Target, ATP-dependent Clp protease adaptor protein from Planctomycetota: MPSIGVSVTPELETDTETRLAPLFHVVLVDDQEHTYEYVVEMVSKVFRKSSEVSFRHAVEVDGTGRTILQTCALEVAELKRDQVKSYGGDWRLGSVTSMHAELERAE

Starting binder, a nanobody (VHH): EVQLVESGGGLVQAGGSLRLFCAASGFTDDVELDAWLRQAPGKRREWVALILLDGSTNYADSVKDRFTISRDNAKNTVSLQMNSLKPEDTAIYFCARQNGDFFILWGQGTQVTVSS

Folding the sequences together gives this model.
Amino acid sequence: MPSIGVSVTPELETDTETRLAPLFHVVLVDDQEHTYEYVVEMVSKVFRKSSEVSFRHAVEVDGTGRTILQTCALEVAELKRDQVKSYGGDWRLGSVTSMHAELERAE
Amino acid sequence: EVQLVESGGGLVQAGGSLRLFCAASGFTDDVELDAWLRQAPGKRREWVALILLDGSTNYADSVKDRFTISRDNAKNTVSLQMNSLKPEDTAIYFCARQNGDFFILWGQGTQVTVSS
């Protein structure tokens, strides 16, 4: 399988195919309506991260106001952002709204 | 009543050492991780060290090679050995424990003050 060329398979070595489109960061934005438990759960389930990685993201978003959850092509990033926005509220706080995620072009 | 209780905080000179302890009562099922976090005055909470069920550990860059997290399952305690302390390490230190259902139990915190 050639290492270049989108037309051969979806299974690619990295080079030109995925580099024709820019990558985006899916950025989780802090708020006061969601608990650590909510963030760990949501990150684990939406982004399929381990308990450790999800906990570290929760601390980072709490500490800095934001955390980069994934860097990927635009279509996938939009899907992930939409999944964050549709996850639901936090019953522990009586919140009915999901957290907010934003897309940020990598580099 | 299930809770985590920190102890061992205090005042120490820069360059000194301190050992914190976190005692857990009653909560031993399905533990995924134990962690130490800290919060300095006017700052948000940050993670310091993690120890996983399998015993593997991770540390924030700011404390690597100076701090060591350990767990004693027989006593149901987690400790944080803090060496080469700096004024920047001054904070309230909290322990936390997470289980497989994403439930997180928090300690109330213990003050560590490092004087220059």

The site is mostly helical. It combines the target's hydrophobic Tyr36, Val40, Phe55 and Val59 with its charged Glu37, Glu41, Lys45, Glu52 and Arg56. In the starting design, the binder's Leu33, Ala35, Leu37, Leu50 and Ile104 gather around target Phe55, while Phe102 in its CDR3 loop lies against target Val40 and Glu41. The nanobody's framework takes part through Leu37, Arg44, Trp47 and Trp106.

Residues are numbered sequentially along each chain, not by an antibody scheme. All structures and binding effects here are predicted by computation, and none is measured at the bench. Each trial is built on and compared with the reference, meaning the best design so far, which is initially the starting design.

Trial 1 swaps the binder's phenylalanine 102 to isoleucine, and predicted binding is weaker. The ring of Phe102 rests on target Val40 and Glu41, whereas the variant cannot be placed reliably on the target. A flat ring may cover this patch better than a short, branched side chain.

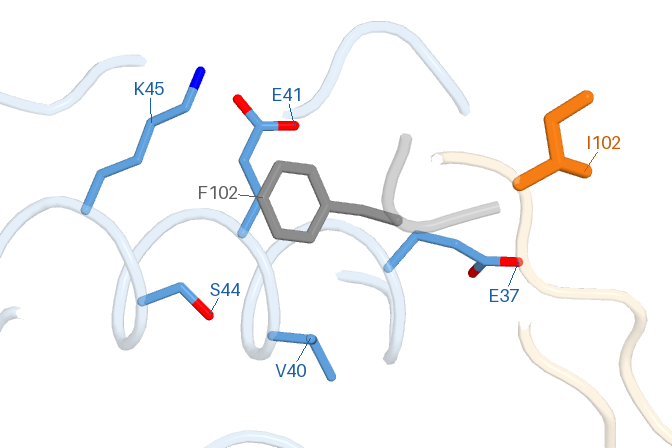
Phenylalanine 102 to isoleucine, overlaid on the reference pose, with the old side chain in gray, the new one in orange and target Glu37, Val40, Glu41, Ser44 and Lys45 in blue. Only one of the repeated predictions is pictured each time, with dashes for its possible hydrogen bonds; only those that persist from model to model count as bonds in the text.

Trial 2 changes isoleucine 104 to lysine in CDR3. Predicted binding is far weaker. Ile104 sits against target Tyr36, Glu37 and Phe55, and its backbone hydrogen-bonds to Glu37. Lysine could in principle pair with that glutamate, but no dependable pose emerges. Putting a charge beside two aromatic rings probably costs more than such a pairing could return.

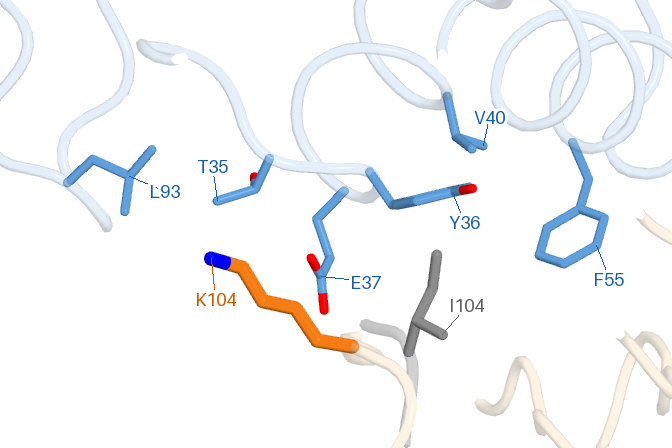
Isoleucine 104 to lysine, overlaid on the reference pose, among target residues including Tyr36, Glu37, Val40 and Phe55.

In trial 3, leucine 53 to aspartate in CDR2 makes predicted binding much weaker. Leu53 has no consistent contact with the target and the variant's placement is uncertain, so contacts do not explain the result. The new charge might disturb the loop or be repelled by acidic target residues.

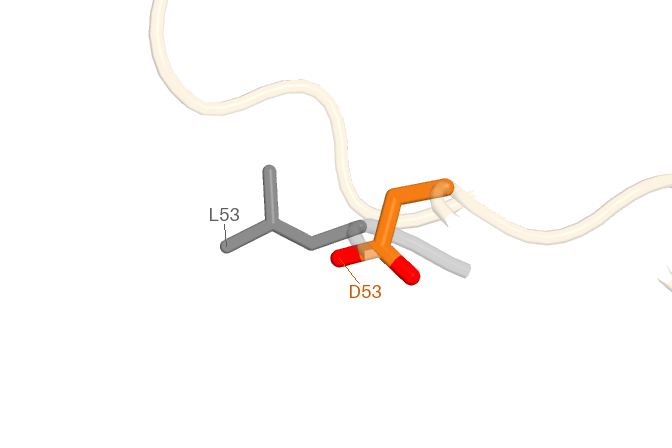
Leucine 53 to aspartate, with no target residue near enough to show.

Trial 4 combines aspartate 30 to asparagine and valine 31 to isoleucine in CDR1 with phenylalanine 102 to tyrosine and phenylalanine 103 to threonine in CDR3. Predicted binding is stronger, and all four swaps enter the reference.

Binder positions 30 and 31 make no lasting target contact before or after, and position 103 only grazes target Glu37 in either form. Tyr102 keeps the ring against target Val40 and Glu41 and also reaches Lys45. A ring tipped with a hydroxyl plausibly suits a hydrophobic spot with a charged border, but the swaps arrive together and none can be credited alone.

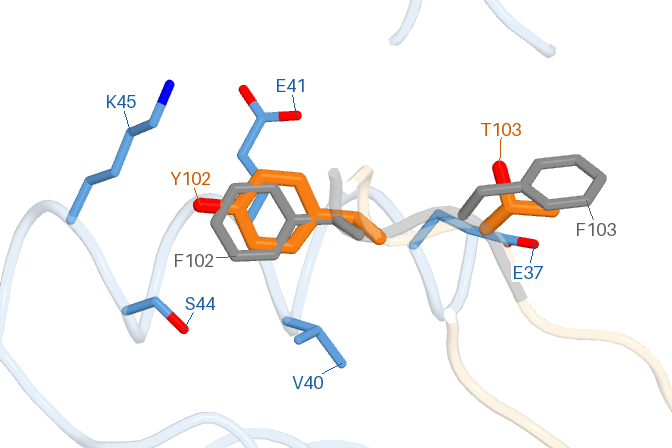
Phenylalanine 102 to tyrosine and phenylalanine 103 to threonine, with target Glu37, Val40, Glu41, Ser44 and Lys45.

Trial 5 takes the binder's tyrosine 102 to isoleucine, which weakens predicted binding. Isoleucine still meets target Val40 and Glu41, but trades Lys45 for Glu37. Elsewhere, binder Trp47 gains contact with target Val59 and binder Leu52 with target Glu52, while binder Leu37 loses target Phe55. Isoleucine has now fallen short of both phenylalanine and tyrosine, suggesting that an aromatic ring matters here.

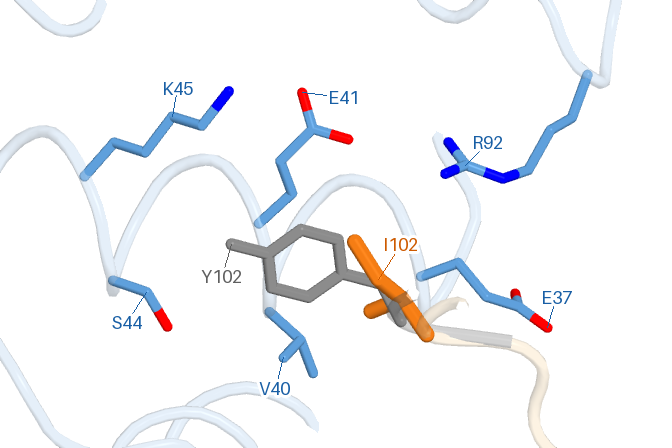
Tyrosine 102 to isoleucine, beside target Glu37, Val40, Glu41, Ser44, Lys45 and Arg92.

Trial 6 swaps the binder's isoleucine 104 to valine, and predicted binding comes out weaker. Valine retains the backbone hydrogen bond to target Glu37 and still touches Glu37 and Phe55. Being one carbon smaller, it no longer reaches target Tyr36, and binder Leu37 also loses contact with target Phe55. The smaller side chain appears to leave the space underfilled.

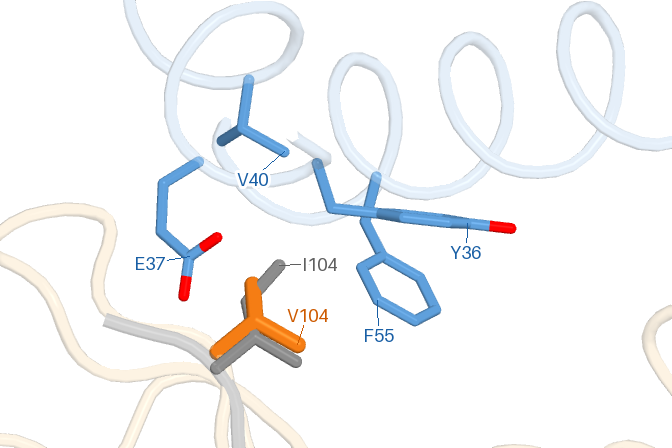
Isoleucine 104 to valine, with target Tyr36, Glu37, Val40 and Phe55.

With trial 7, the binder's isoleucine 104 to asparagine, predicted binding is far weaker. The contacts with target Tyr36, Glu37 and Phe55 give way to a complex too uncertain to read. Asparagine is fairly close to isoleucine in size, so its polar amide is the likelier problem next to these rings.

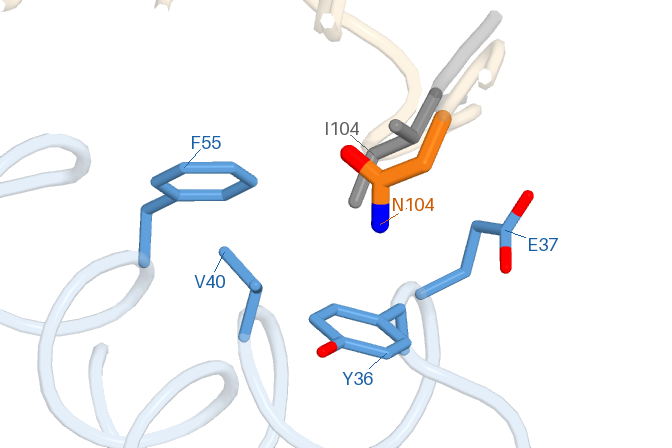
Isoleucine 104 to asparagine, alongside target Tyr36, Glu37, Val40 and Phe55.

Trial 8 changes the binder's isoleucine 104 to glycine and gives much weaker predicted binding. The variant has no well-defined position on the target. Glycine has the backbone atoms needed for the hydrogen bond to target Glu37, but offers no side chain to Tyr36 or Phe55, and it may also loosen CDR3.

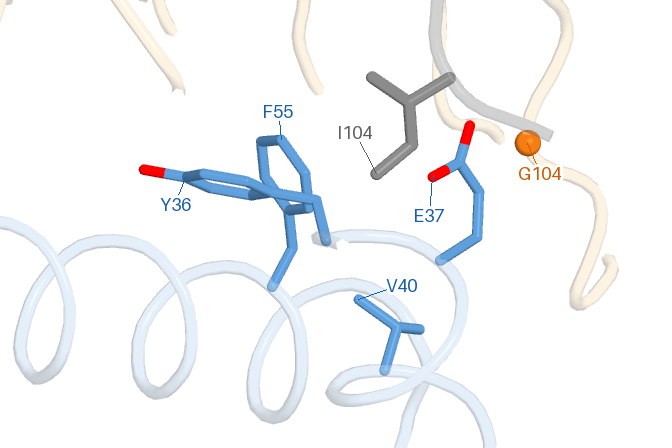
Isoleucine 104 to glycine, shown with target Tyr36, Glu37, Val40 and Phe55.

Trial 9 makes four swaps in the binder: leucine 33 to alanine, asparagine 58 to leucine, glutamine 98 to arginine and isoleucine 104 to aspartate. Predicted binding is far weaker.

In the reference, Leu33 touches target Phe55, Asn58 hydrogen-bonds to target Glu52, Gln98 brushes target Val40, Ser51 and Phe55, and Ile104 holds its usual contacts. The variant yields no trustworthy pose to compare. Aspartate at 104 is a reasonable suspect, since it puts a negative charge near target Glu37, but its effect cannot be separated from the other three.

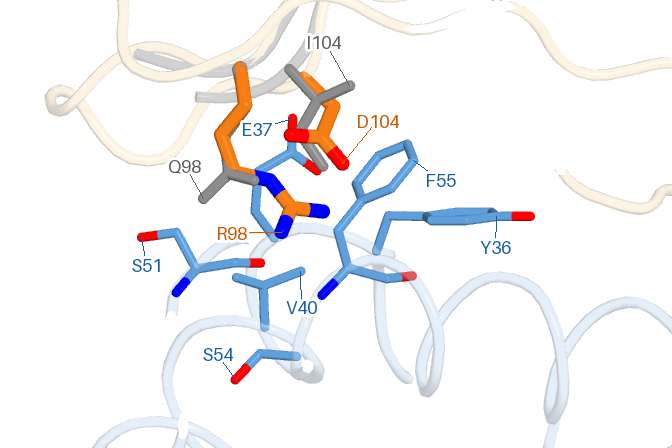
Isoleucine 104 to aspartate and glutamine 98 to arginine, overlaid on the reference pose, with target Tyr36, Glu37, Val40, Ser51, Ser54 and Phe55.

In trial 10, the binder's isoleucine 104 to leucine leaves predicted binding weaker. Leucine meets the same target residues, Tyr36, Glu37 and Phe55, and keeps the backbone hydrogen bond, so the contacts do not account for the difference. The two residues are isomers, and isoleucine's branch next to the backbone may fit the space or support the local conformation better.

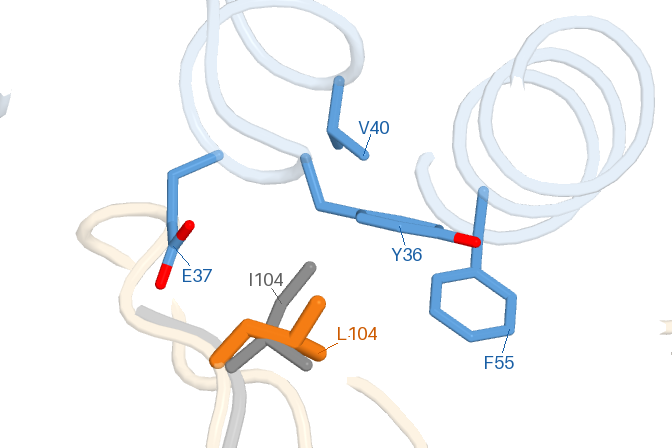
Isoleucine 104 to leucine, next to target Tyr36, Glu37, Val40 and Phe55.

Trial 11 swaps the binder's isoleucine 104 to tryptophan. The result is much weaker predicted binding, with no reliable arrangement of the two proteins. Tryptophan is largely hydrophobic, but its double ring is probably too bulky for the space isoleucine occupies against target Tyr36, Glu37 and Phe55.

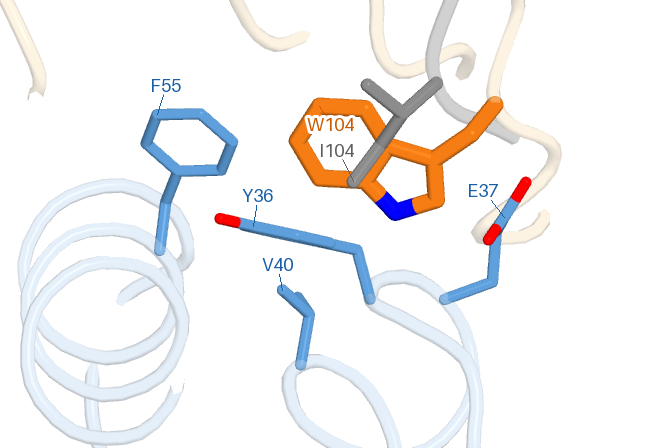
Isoleucine 104 to tryptophan, with target Tyr36, Glu37, Val40 and Phe55.

Trial 12 changes leucine 50 to glutamate in CDR2, and predicted binding is weaker. Leu50 lies against target Glu52, Phe55 and Arg56, and glutamate exchanges those contacts for a salt bridge to Arg56. Binder Ala35 loses target Phe55, and binder Asn58 loses its hydrogen bond to target Glu52. In return, binder Leu33 and Leu52 pick up target Glu52, and binder Trp106 picks up target Phe55.

The salt bridge apparently does not repay the lost hydrophobic contact. A charge at an interface must shed some of its water, and this one may also be repelled by target Glu52.

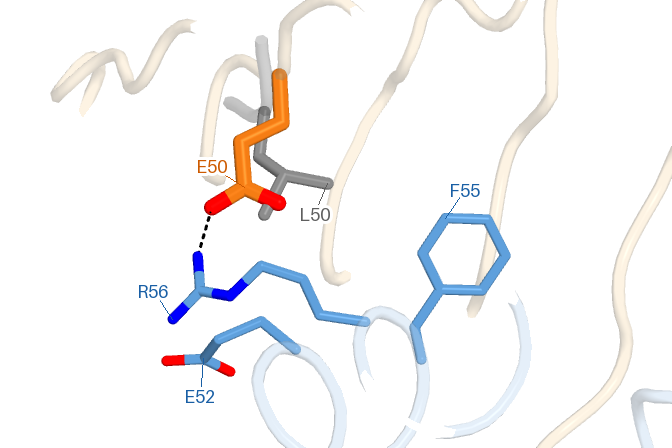
Leucine 50 to glutamate, with target Glu52, Phe55 and Arg56.

Trial 13 repeats the binder's isoleucine 104 to lysine, now on the reference from trial 4. Predicted binding is again far weaker. Isoleucine's contacts with target Tyr36, Glu37 and Phe55 have no dependable counterpart in the variant, so the swaps carried forward do not seem to make a charge here more acceptable.

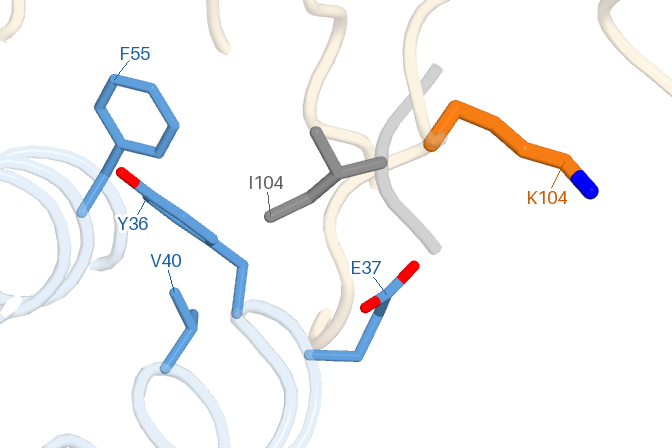
Isoleucine 104 to lysine, beside target Tyr36, Glu37, Val40 and Phe55.

In trial 14, asparagine 99 to leucine in CDR3 makes predicted binding stronger, and the swap joins the reference. Neither residue makes a consistent target contact, so the contacts leave the gain unexplained. Leucine may act indirectly, by favoring a loop shape that presents the binder's Tyr102 and Ile104 well.

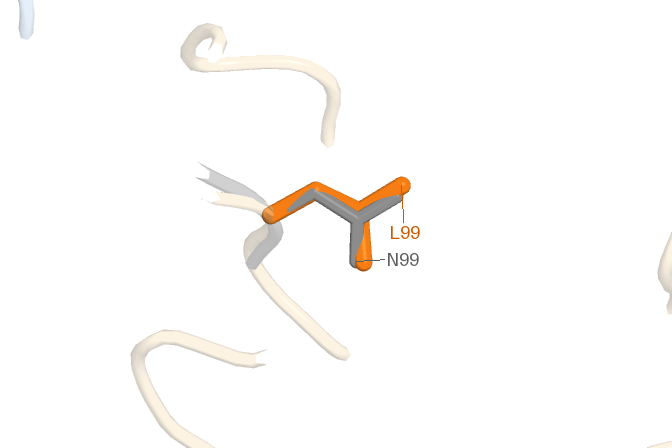
Asparagine 99 to leucine, with no target residue near enough to show.

Trial 15 takes the binder's isoleucine 104 to tyrosine, and predicted binding is much weaker. Tyrosine keeps contact with target Glu37 and Phe55 and adds Val40, but loses both Tyr36 and the backbone hydrogen bond to Glu37. The hydrogen bond from binder Glu32 to target Ser51 also goes. The large ring may fit only by displacing the backbone, which would agree with the tryptophan result.

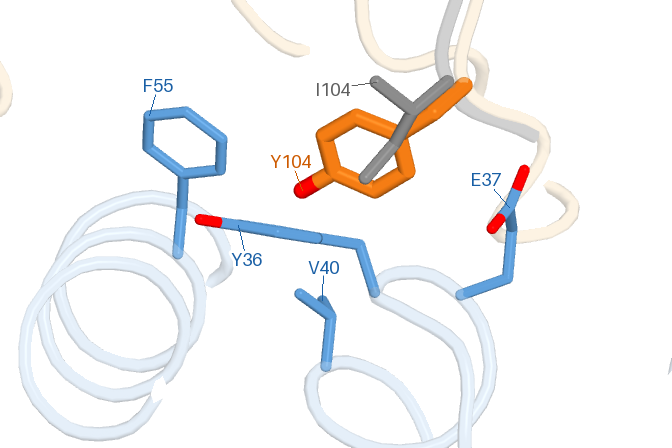
Isoleucine 104 to tyrosine, among target Tyr36, Glu37, Val40 and Phe55.

Trial 16 swaps serine 56 to glycine in CDR2. Predicted binding is about the same, and the reference keeps serine. Neither residue engages the target steadily. Binder Leu50 loses its contact with target Phe55, at no evident net cost.

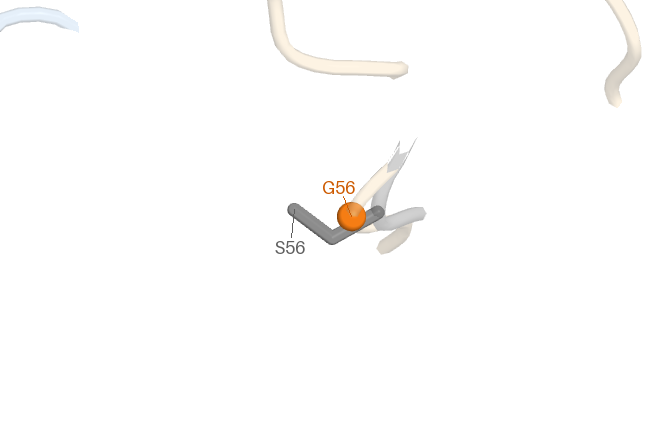
Serine 56 to glycine, with no target residue close enough to appear.

Trial 17, alanine 35 to valine in CDR1, leaves predicted binding essentially unchanged, so alanine stays. Both side chains touch target Phe55, but with valine present, binder Leu37 and Leu50 no longer do. The added bulk may simply redistribute contact around that ring.

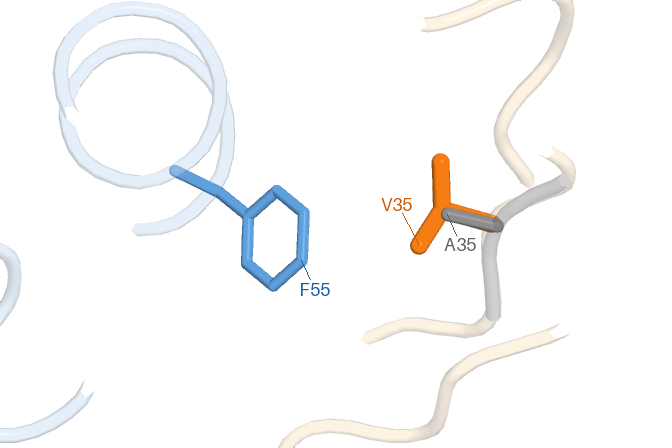
Alanine 35 to valine, with target Phe55.

Trial 18 changes glutamine 98 to leucine in CDR3. Predicted binding is stronger, and the variant becomes the reference. Gln98 only skims target Val40, Ser51 and Phe55, whereas Leu98 settles against Val40 and Ser51. Replacing a polar amide with a hydrocarbon side chain of similar size probably extends the hydrophobic center of the interface over Val40.

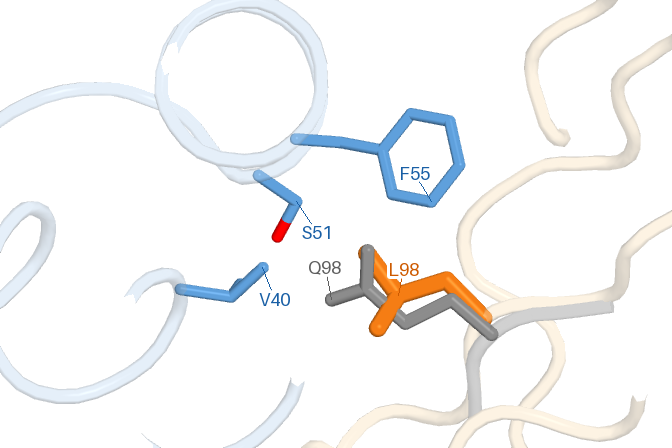
Glutamine 98 to leucine, with target Val40, Ser51 and Phe55.

The design from trial 18 is the best overall, with far stronger predicted binding than the start and a confidently modelled interface. It carries Asn30, Ile31, Tyr102 and Thr103 from trial 4, Leu99 from trial 14 and Leu98 from trial 18.

Final binder: EVQLVESGGGLVQAGGSLRLFCAASGFTDNIELDAWLRQAPGKRREWVALILLDGSTNYADSVKDRFTISRDNAKNTVSLQMNSLKPEDTAIYFCARLLGDYTILWGQGTQVTVSS

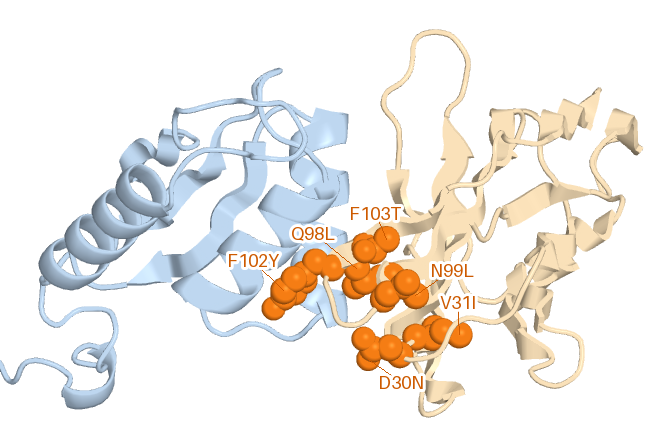
The whole final complex, with the target in pale blue, the binder in pale orange and side chains that differ from the start as orange spheres.

The predictions favor a binder that covers target Tyr36, Val40 and Phe55 with closely fitting hydrophobic side chains. Binder position 104 shows the clearest preference: isoleucine, touching Tyr36 and Phe55 with its backbone bonded to target Glu37, outperforms every replacement tried. Position 102 favors an aromatic ring over isoleucine, and position 98 favors leucine over glutamine, both next to target Val40. At position 50, leucine against target Glu52, Phe55 and Arg56 does better than a glutamate that forms a salt bridge.

The rest of the modelled interface is less tested. Binder Leu33, Ala35 and Leu37 surround target Phe55, with valine tolerated at 35, while binder Trp47 covers target Arg56 and Val59 and binder Trp106 meets target Tyr36. Hydrogen bonds join binder Glu32 to target Ser51, binder Asn58 to target Glu52, and binder Arg44 to the backbone of target Gly63 and Thr64.

The predictions argue against charged, polar, very small or aromatic residues at binder position 104, where even valine and leucine carry a cost. They also warn against treating loop positions without steady target contact as free to change, since leucine is favored over aspartate at 53 and over asparagine at 99.